User: This site poses a problem of mixed charge. A loop on the target crowds acidic and basic side chains around an exposed tryptophan, and beside it lies a helical patch of small alanines with a few polar neighbours. A binder has to answer both charges and still cover the greasy parts. The target is an ArsR-family transcriptional regulator from Alicyclobacillus, possibly one domain of it, and the binder is a nanobody.

Target sequence: MNSRAKDTVQGTAWDGLAVLCERQRLRIVEALSNGERCAAELSATLGIRQNTLSHHIKVLRDYELIRVRRDPDDQRWLYYSINEAKLRRLGHTLMRLADNARSAEETVERPKAATT

Starting nanobody: EVQLVESGGGLVQPGGSLRLSCAASGVHYSEAVAGWFRQAPGKGREFVATHLFNLRDQRTNYADSVKGRFTISRDNAGNSVYLQMNSLRAEDTAVYYCLFAEPEDPETGLYDSYWGQGTQVTVSS

How should I read what follows?

Model: Every structure and every outcome here is a structure prediction model's opinion of the interface; none of it is a laboratory measurement. Numbering runs sequentially along each chain. On the target, the loop holds Asp71, Asp73, Asp74, Arg76 and Trp77, and the helical patch includes Ala39, Ala40, Ser43 and Gln50. Each variant is compared with the working design, the best so far.

User: Start with E31Q in CDR1. The binder's Glu31 touches target Asp74 and Trp77, hydrogen-bonds to Trp77, and sits near the negative charges of Asp71 and Asp74. What does the edit do?

Model: Predicted affinity increases, so Gln31 joins the working design. Gln31 keeps its contact with Trp77 but loses the hydrogen bond, while the binder's Leu55 now touches Asp73. The likely reason is charge: a neutral side chain no longer repels the two aspartates.

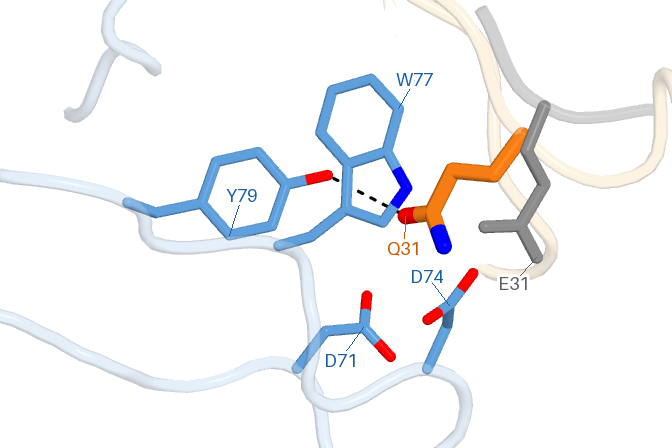
Close-up of E31Q, with the old side chain in gray, the new one in orange and target residues Asp71, Asp74, Trp77 and Tyr79 in blue. Throughout, dashed lines are the polar contacts of just the one model drawn; a bond that most other predictions lack is treated as absent in the text.

User: Next, V33L, also in CDR1. Val33 rests against target Ala40 and Trp77. Does a larger aliphatic side chain matter?

Model: Predicted affinity is about unchanged, and Val33 stays. Leu33 touches Ala40 and Glu41 rather than Trp77, and the binder's Asn54 loses its hydrogen bond to Tyr79. Both side chains are greasy and similar in size, which probably explains the small effect.

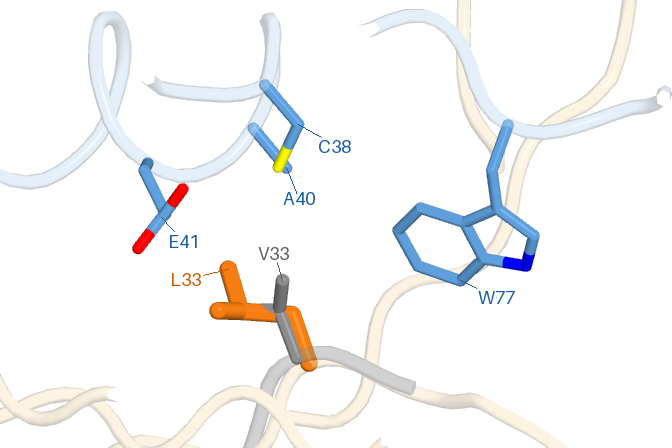
Close-up of V33L with target residues Cys38, Ala40, Glu41 and Trp77.

User: Now three edits together: L55R in CDR2, with P106L and T108Y in CDR3. Leu55 touches Asp73, Pro106 lies on Arg76, and the backbone of Thr108 hydrogen-bonds to Ser54.

Model: The calculation disfavors this variant, and the working design stands. Arg55 finds no lasting partner, even with aspartates nearby. Leu106 keeps Arg76 and adds a backbone hydrogen bond to Arg70, but Tyr108 loses the bond to Ser54 and only grazes the target. Those lost contacts may explain the result, though the three edits can't be separated.

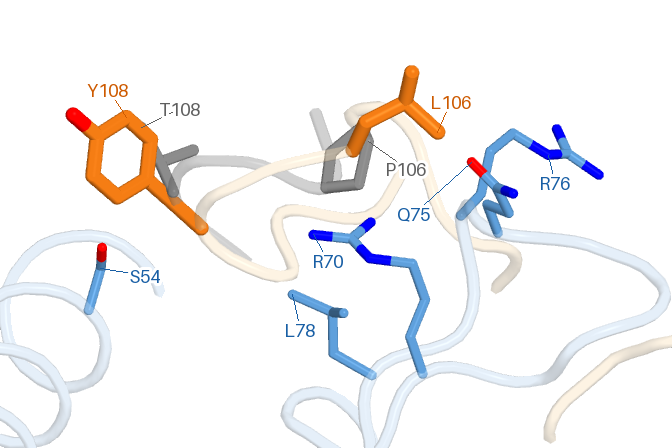
Close-up of P106L and T108Y with target residues Ser54, Arg70, Gln75, Arg76 and Leu78.

User: Another trio: L52F and L55I in CDR2, and G109R in CDR3. Leu52 covers Glu41, Trp77 and Tyr79; Leu55 touches Asp73; Gly109 only brushes Ala39, Leu78 and Tyr80.

Model: A large predicted loss, so none of the three is kept. Phe52 holds all of Leu52's contacts and adds Cys38, and Ile55 still reaches Asp73. Arg109, however, comes close to the target's Arg61, and contacts made by Pro106, Thr108 and Tyr111 disappear. Repulsion between the two arginines is a plausible cause, but not an isolated one.

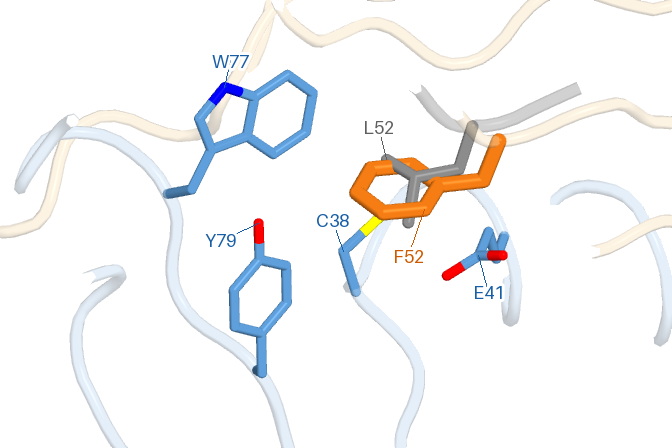
Close-up of L52F with target residues Cys38, Glu41, Trp77 and Tyr79.

User: What about a single edit in CDR3, P103Y? Pro103 lies against Arg76 and Trp77.

Model: It makes no real difference to predicted affinity, and Pro103 remains. Tyr103 keeps both neighbours and gains a hydrogen bond to Arg76, while the binder's Glu104 picks up Leu78 and Tyr80. In exchange, Leu52 loses Trp77, Pro106 loses Arg76 and Tyr111 loses its packing on Ser43. Gains and losses seem to offset each other.

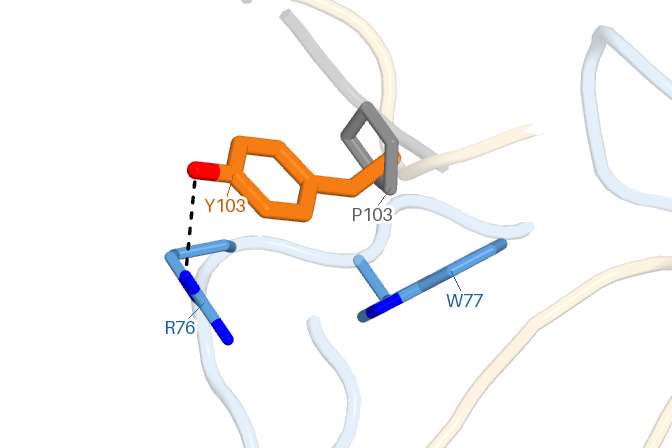
Close-up of P103Y with target residues Arg76 and Trp77.

User: And P103V at the same position, where proline touches Arg76 and Trp77?

Model: Predicted affinity falls, and proline stays again. Val103 touches the same two residues, so the listed contacts don't explain the loss.

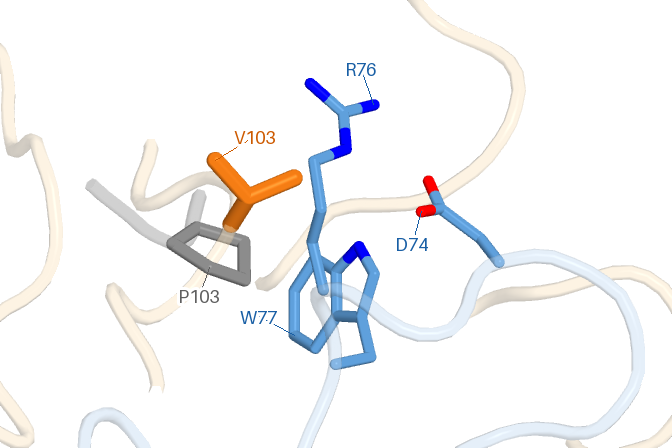
Close-up of P103V with target residues Asp74, Arg76 and Trp77.

User: L52F comes round again, now with G109E and L110Q. Leu52 covers Glu41, Trp77 and Tyr79, Gly109 makes only marginal contact, and Leu110 rests on Gln50.

Model: This variant is predicted to be worse than the working design, which carries on unchanged. Phe52 again adds Cys38, Glu109 forms a salt bridge with the target's Arg61, and Asn54 gains a hydrogen bond to Asp71. Against that, Gln110 hardly meets Gln50, and Asn61 loses its hydrogen bond to Glu41. The weakened contact at 110 may contribute, but the edits arrive together.

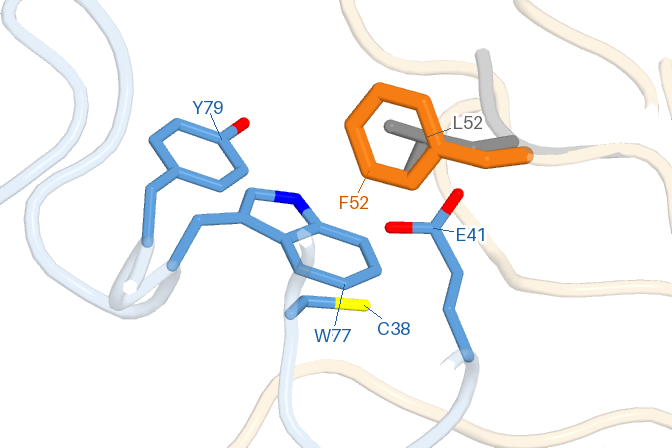
Close-up of L52F, from the variant with G109E and L110Q, with target residues Cys38, Glu41, Trp77 and Tyr79.

User: Consider R56L alone, in CDR2. Arg56 forms a salt bridge with the target's Asp73.

Model: The edit is disfavored by the calculation, and Arg56 is retained. Leu56 has no lasting contact with the target. As this is the only edit, the inference is fairly direct: an uncharged side chain can't replace the salt bridge to Asp73.

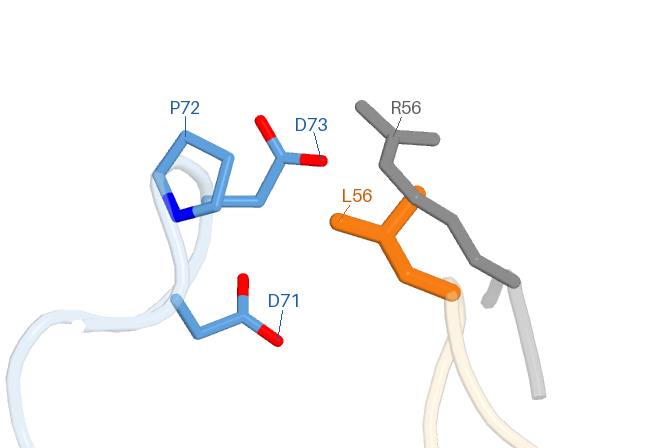
Close-up of R56L with target residues Asp71, Pro72 and Asp73.

User: Then L52Y, L55H and L110D together. The three leucines touch, in order, Glu41, Trp77 and Tyr79; Asp73; and Gln50.

Model: Predicted affinity drops sharply, and all three leucines stay. Tyr52 hydrogen-bonds to Glu41 and to the backbone of Cys38, but no longer covers Trp77. His55 loses Asp73, Asp110 scarcely reaches Gln50, and Arg59 loses its salt bridge with Glu41. Polar replacements seem to give up more greasy contact than their new hydrogen bonds repay, though no one edit can be blamed.

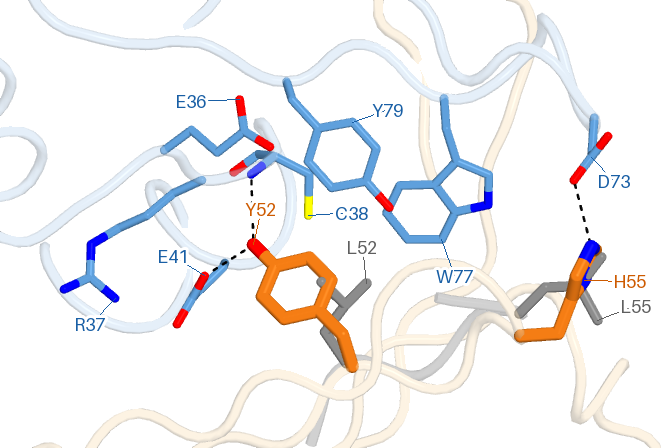
Close-up of L52Y and L55H with target residues Glu36, Arg37, Cys38, Glu41, Asp73, Trp77 and Tyr79.

User: Here is a CDR3 trio: A101S, L110S and Y111T. Ala101 sits lightly near Ala40 and Trp77, and Leu110 rests on Gln50. Tyr111 spans Ala39, Ala40, Ser43 and Gln50, with hydrogen bonds to Ser43 and, through its backbone, to Gln50.

Model: Again a large predicted loss, and the working design is unchanged. Ser101 still makes only light contact, Ser110 has no lasting one, and Thr111 reaches Gln50 alone. The likely reason is size: smaller side chains leave the alanine patch poorly covered. The shares of the three edits remain unknown.

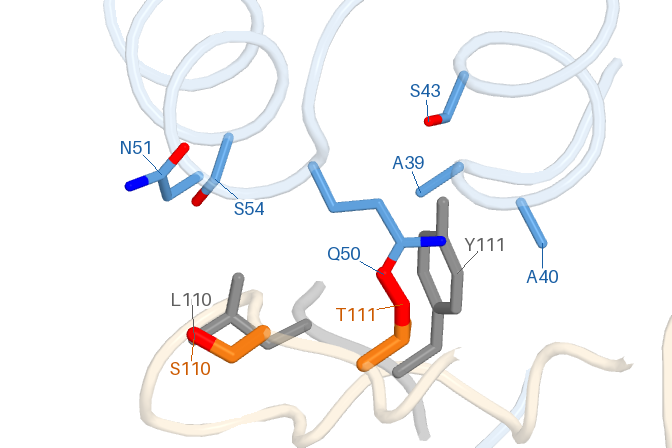
Close-up of Y111T and L110S with target residues Ala39, Ala40, Ser43, Gln50, Asn51 and Ser54.

User: How about L52I, A101I and G109W? Leu52 covers Glu41, Trp77 and Tyr79, while Ala101 and Gly109 touch the target only lightly.

Model: Predicted affinity falls by a wide margin, and none of these edits is adopted. The model can't settle on how this variant docks, so there are no new contacts to interpret. Added bulk at 101 and 109 might disturb the fit, but that is a guess.

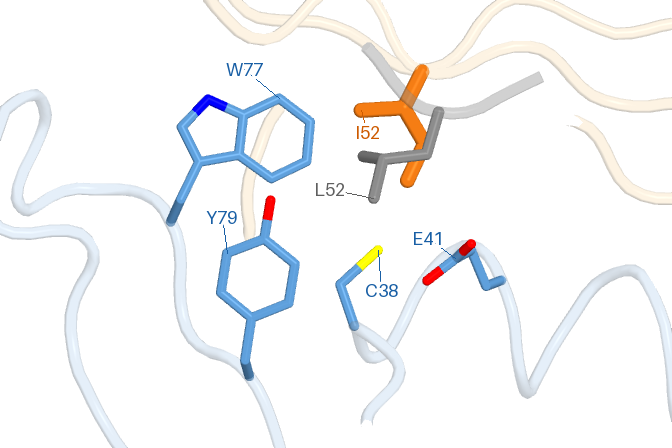
Close-up of L52I with target residues Cys38, Glu41, Trp77 and Tyr79.

User: Now Q31S, L52F and Y111F. Gln31 touches Trp77, Leu52 covers Glu41, Trp77 and Tyr79, and Tyr111 spans the alanine patch with its hydrogen bonds to Ser43 and Gln50.

Model: This combination is a predicted gain, and all three edits enter the working design. Ser31 touches Trp77 and hydrogen-bonds to both Asp74 and Trp77. Phe52 keeps Leu52's contacts, and Asn54 gains a hydrogen bond to Asp71. Phe111 gives up the hydrogen bond to Ser43 but keeps the patch and its backbone bond to Gln50. A small polar group beside Asp74 and aromatic cover elsewhere plausibly suit the site, but the credit can't be divided.

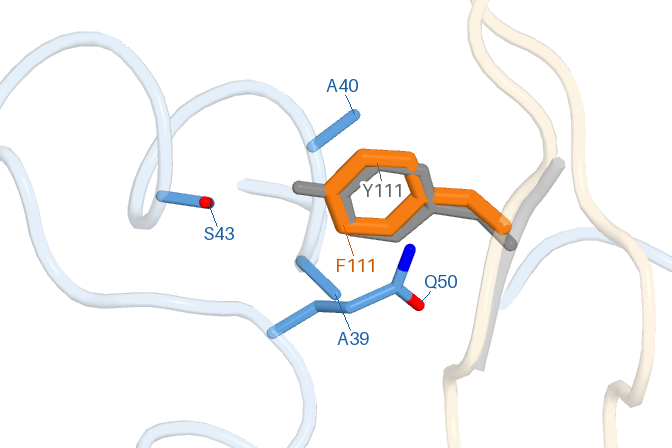
Close-up of Y111F with target residues Ala39, Ala40, Ser43 and Gln50.

User: On that new background, what of D57V in CDR2? Asp57 has no lasting contact with the target.

Model: Predicted affinity holds level, and Asp57 stays. Val57 doesn't touch the target either, which probably explains the indifference.

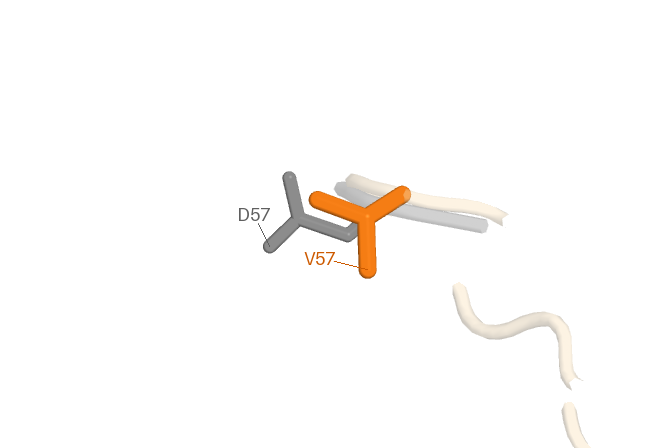
Close-up of D57V, where no target residue is close enough to be drawn.

User: Try E102W, L110S and F111L, all in CDR3. Glu102 forms a salt bridge with Arg76, Leu110 rests on Gln50, and Phe111 covers Ala39, Ala40, Ser43 and Gln50.

Model: A predicted loss, so the working design keeps its residues. Trp102 meets Trp77 but loses the salt bridge, and Ser110 makes little of Gln50. Leu111 keeps Ala40, Gln50 and the backbone bond, but not Ala39 or Ser43. Reduced coverage and a lost charge pair may both matter.

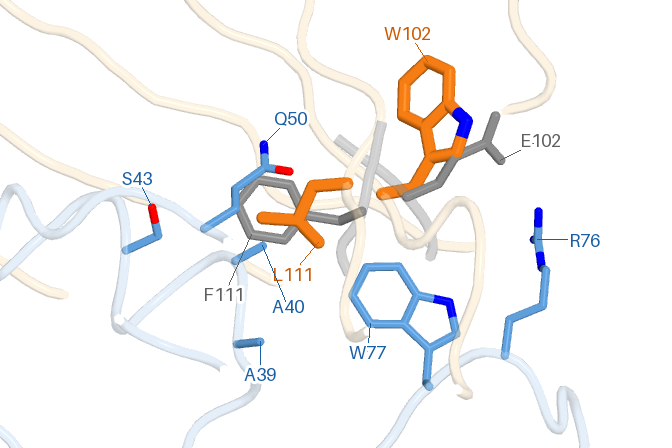
Close-up of F111L and E102W with target residues Ala39, Ala40, Ser43, Gln50, Arg76 and Trp77.

User: And L110T by itself, with Leu110 resting on Gln50?

Model: The calculation sees next to no change, and Leu110 remains. Thr110 still rests on Gln50, so a modest side chain that keeps this contact appears sufficient.

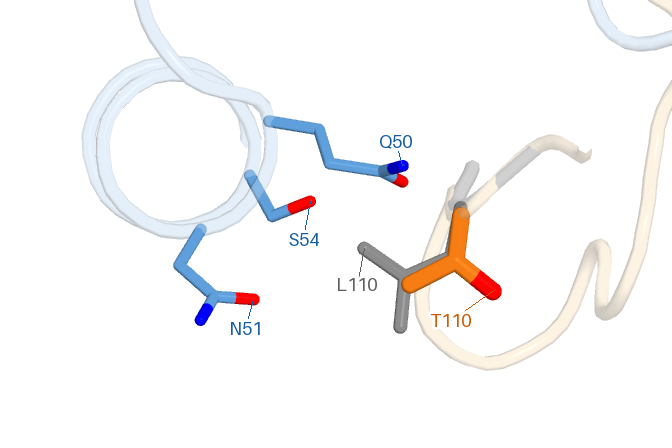
Close-up of L110T with target residues Gln50, Asn51 and Ser54.

User: Finally, E102Y alone, replacing the Glu102 that pairs with Arg76?

Model: Predicted affinity is essentially the same, and Glu102 stays. Tyr102 loses the salt bridge but touches Arg76 and Trp77 and hydrogen-bonds to Asp74, while Arg56 gains contact with Pro72. The new contacts seem to compensate for the lost charge pair.

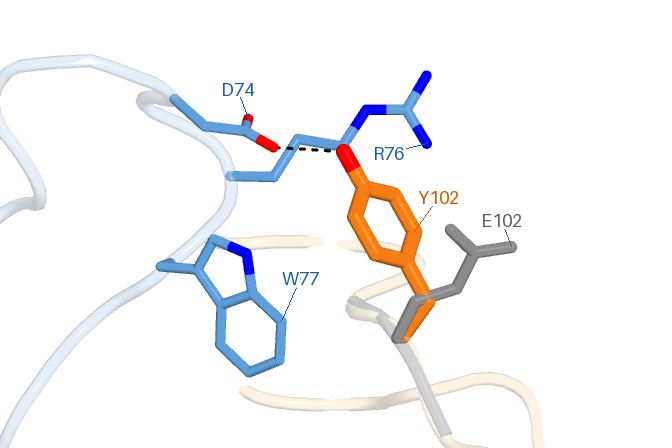
Close-up of E102Y with target residues Asp74, Arg76 and Trp77.

User: So which design comes out on top?

Model: The one carrying E31S, L52F and Y111F relative to the start, with a large predicted gain overall and a confidently modelled interface.

Final nanobody: EVQLVESGGGLVQPGGSLRLSCAASGVHYSSAVAGWFRQAPGKGREFVATHFFNLRDQRTNYADSVKGRFTISRDNAGNSVYLQMNSLRAEDTAVYYCLFAEPEDPETGLFDSYWGQGTQVTVSS

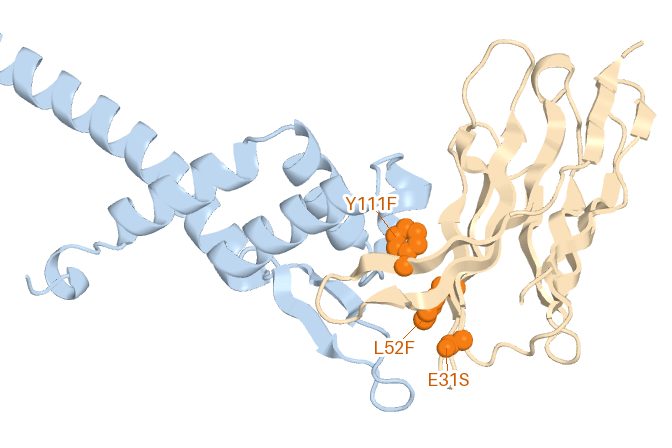
The whole final complex, with the target in pale blue, the binder in pale orange and the side chains that differ from the start as orange spheres.

User: What does this target want from a binder?

Model: The predictions favor matching each part of the site separately. Facing Asp71 and Asp74, binder position 31 should be neutral and polar: removing the glutamate helps on its own, and serine belongs to the best design. Position 56 should keep its arginine for Asp73, the clearest single-edit lesson here.

Around Trp77, position 52 carries broad greasy contact. Phenylalanine sits in the best design but also in two losing combinations, so its own value is unresolved. Position 103 accepts proline or tyrosine but not valine, for reasons the contacts don't show. Position 102 can pair with Arg76 as glutamate or make mixed contacts as tyrosine.

On the alanine patch, position 111 favors a large aromatic; threonine and leucine cover less, and both appear only in losing groups. Position 110 needs just enough side chain to rest on Gln50, as leucine or threonine does.

Be wary of polar swaps at 55 and of anything larger than glycine at 109. Those edits appear only in losing combinations, so they are cautions, not rules. Position 57, away from the target, looks free to vary.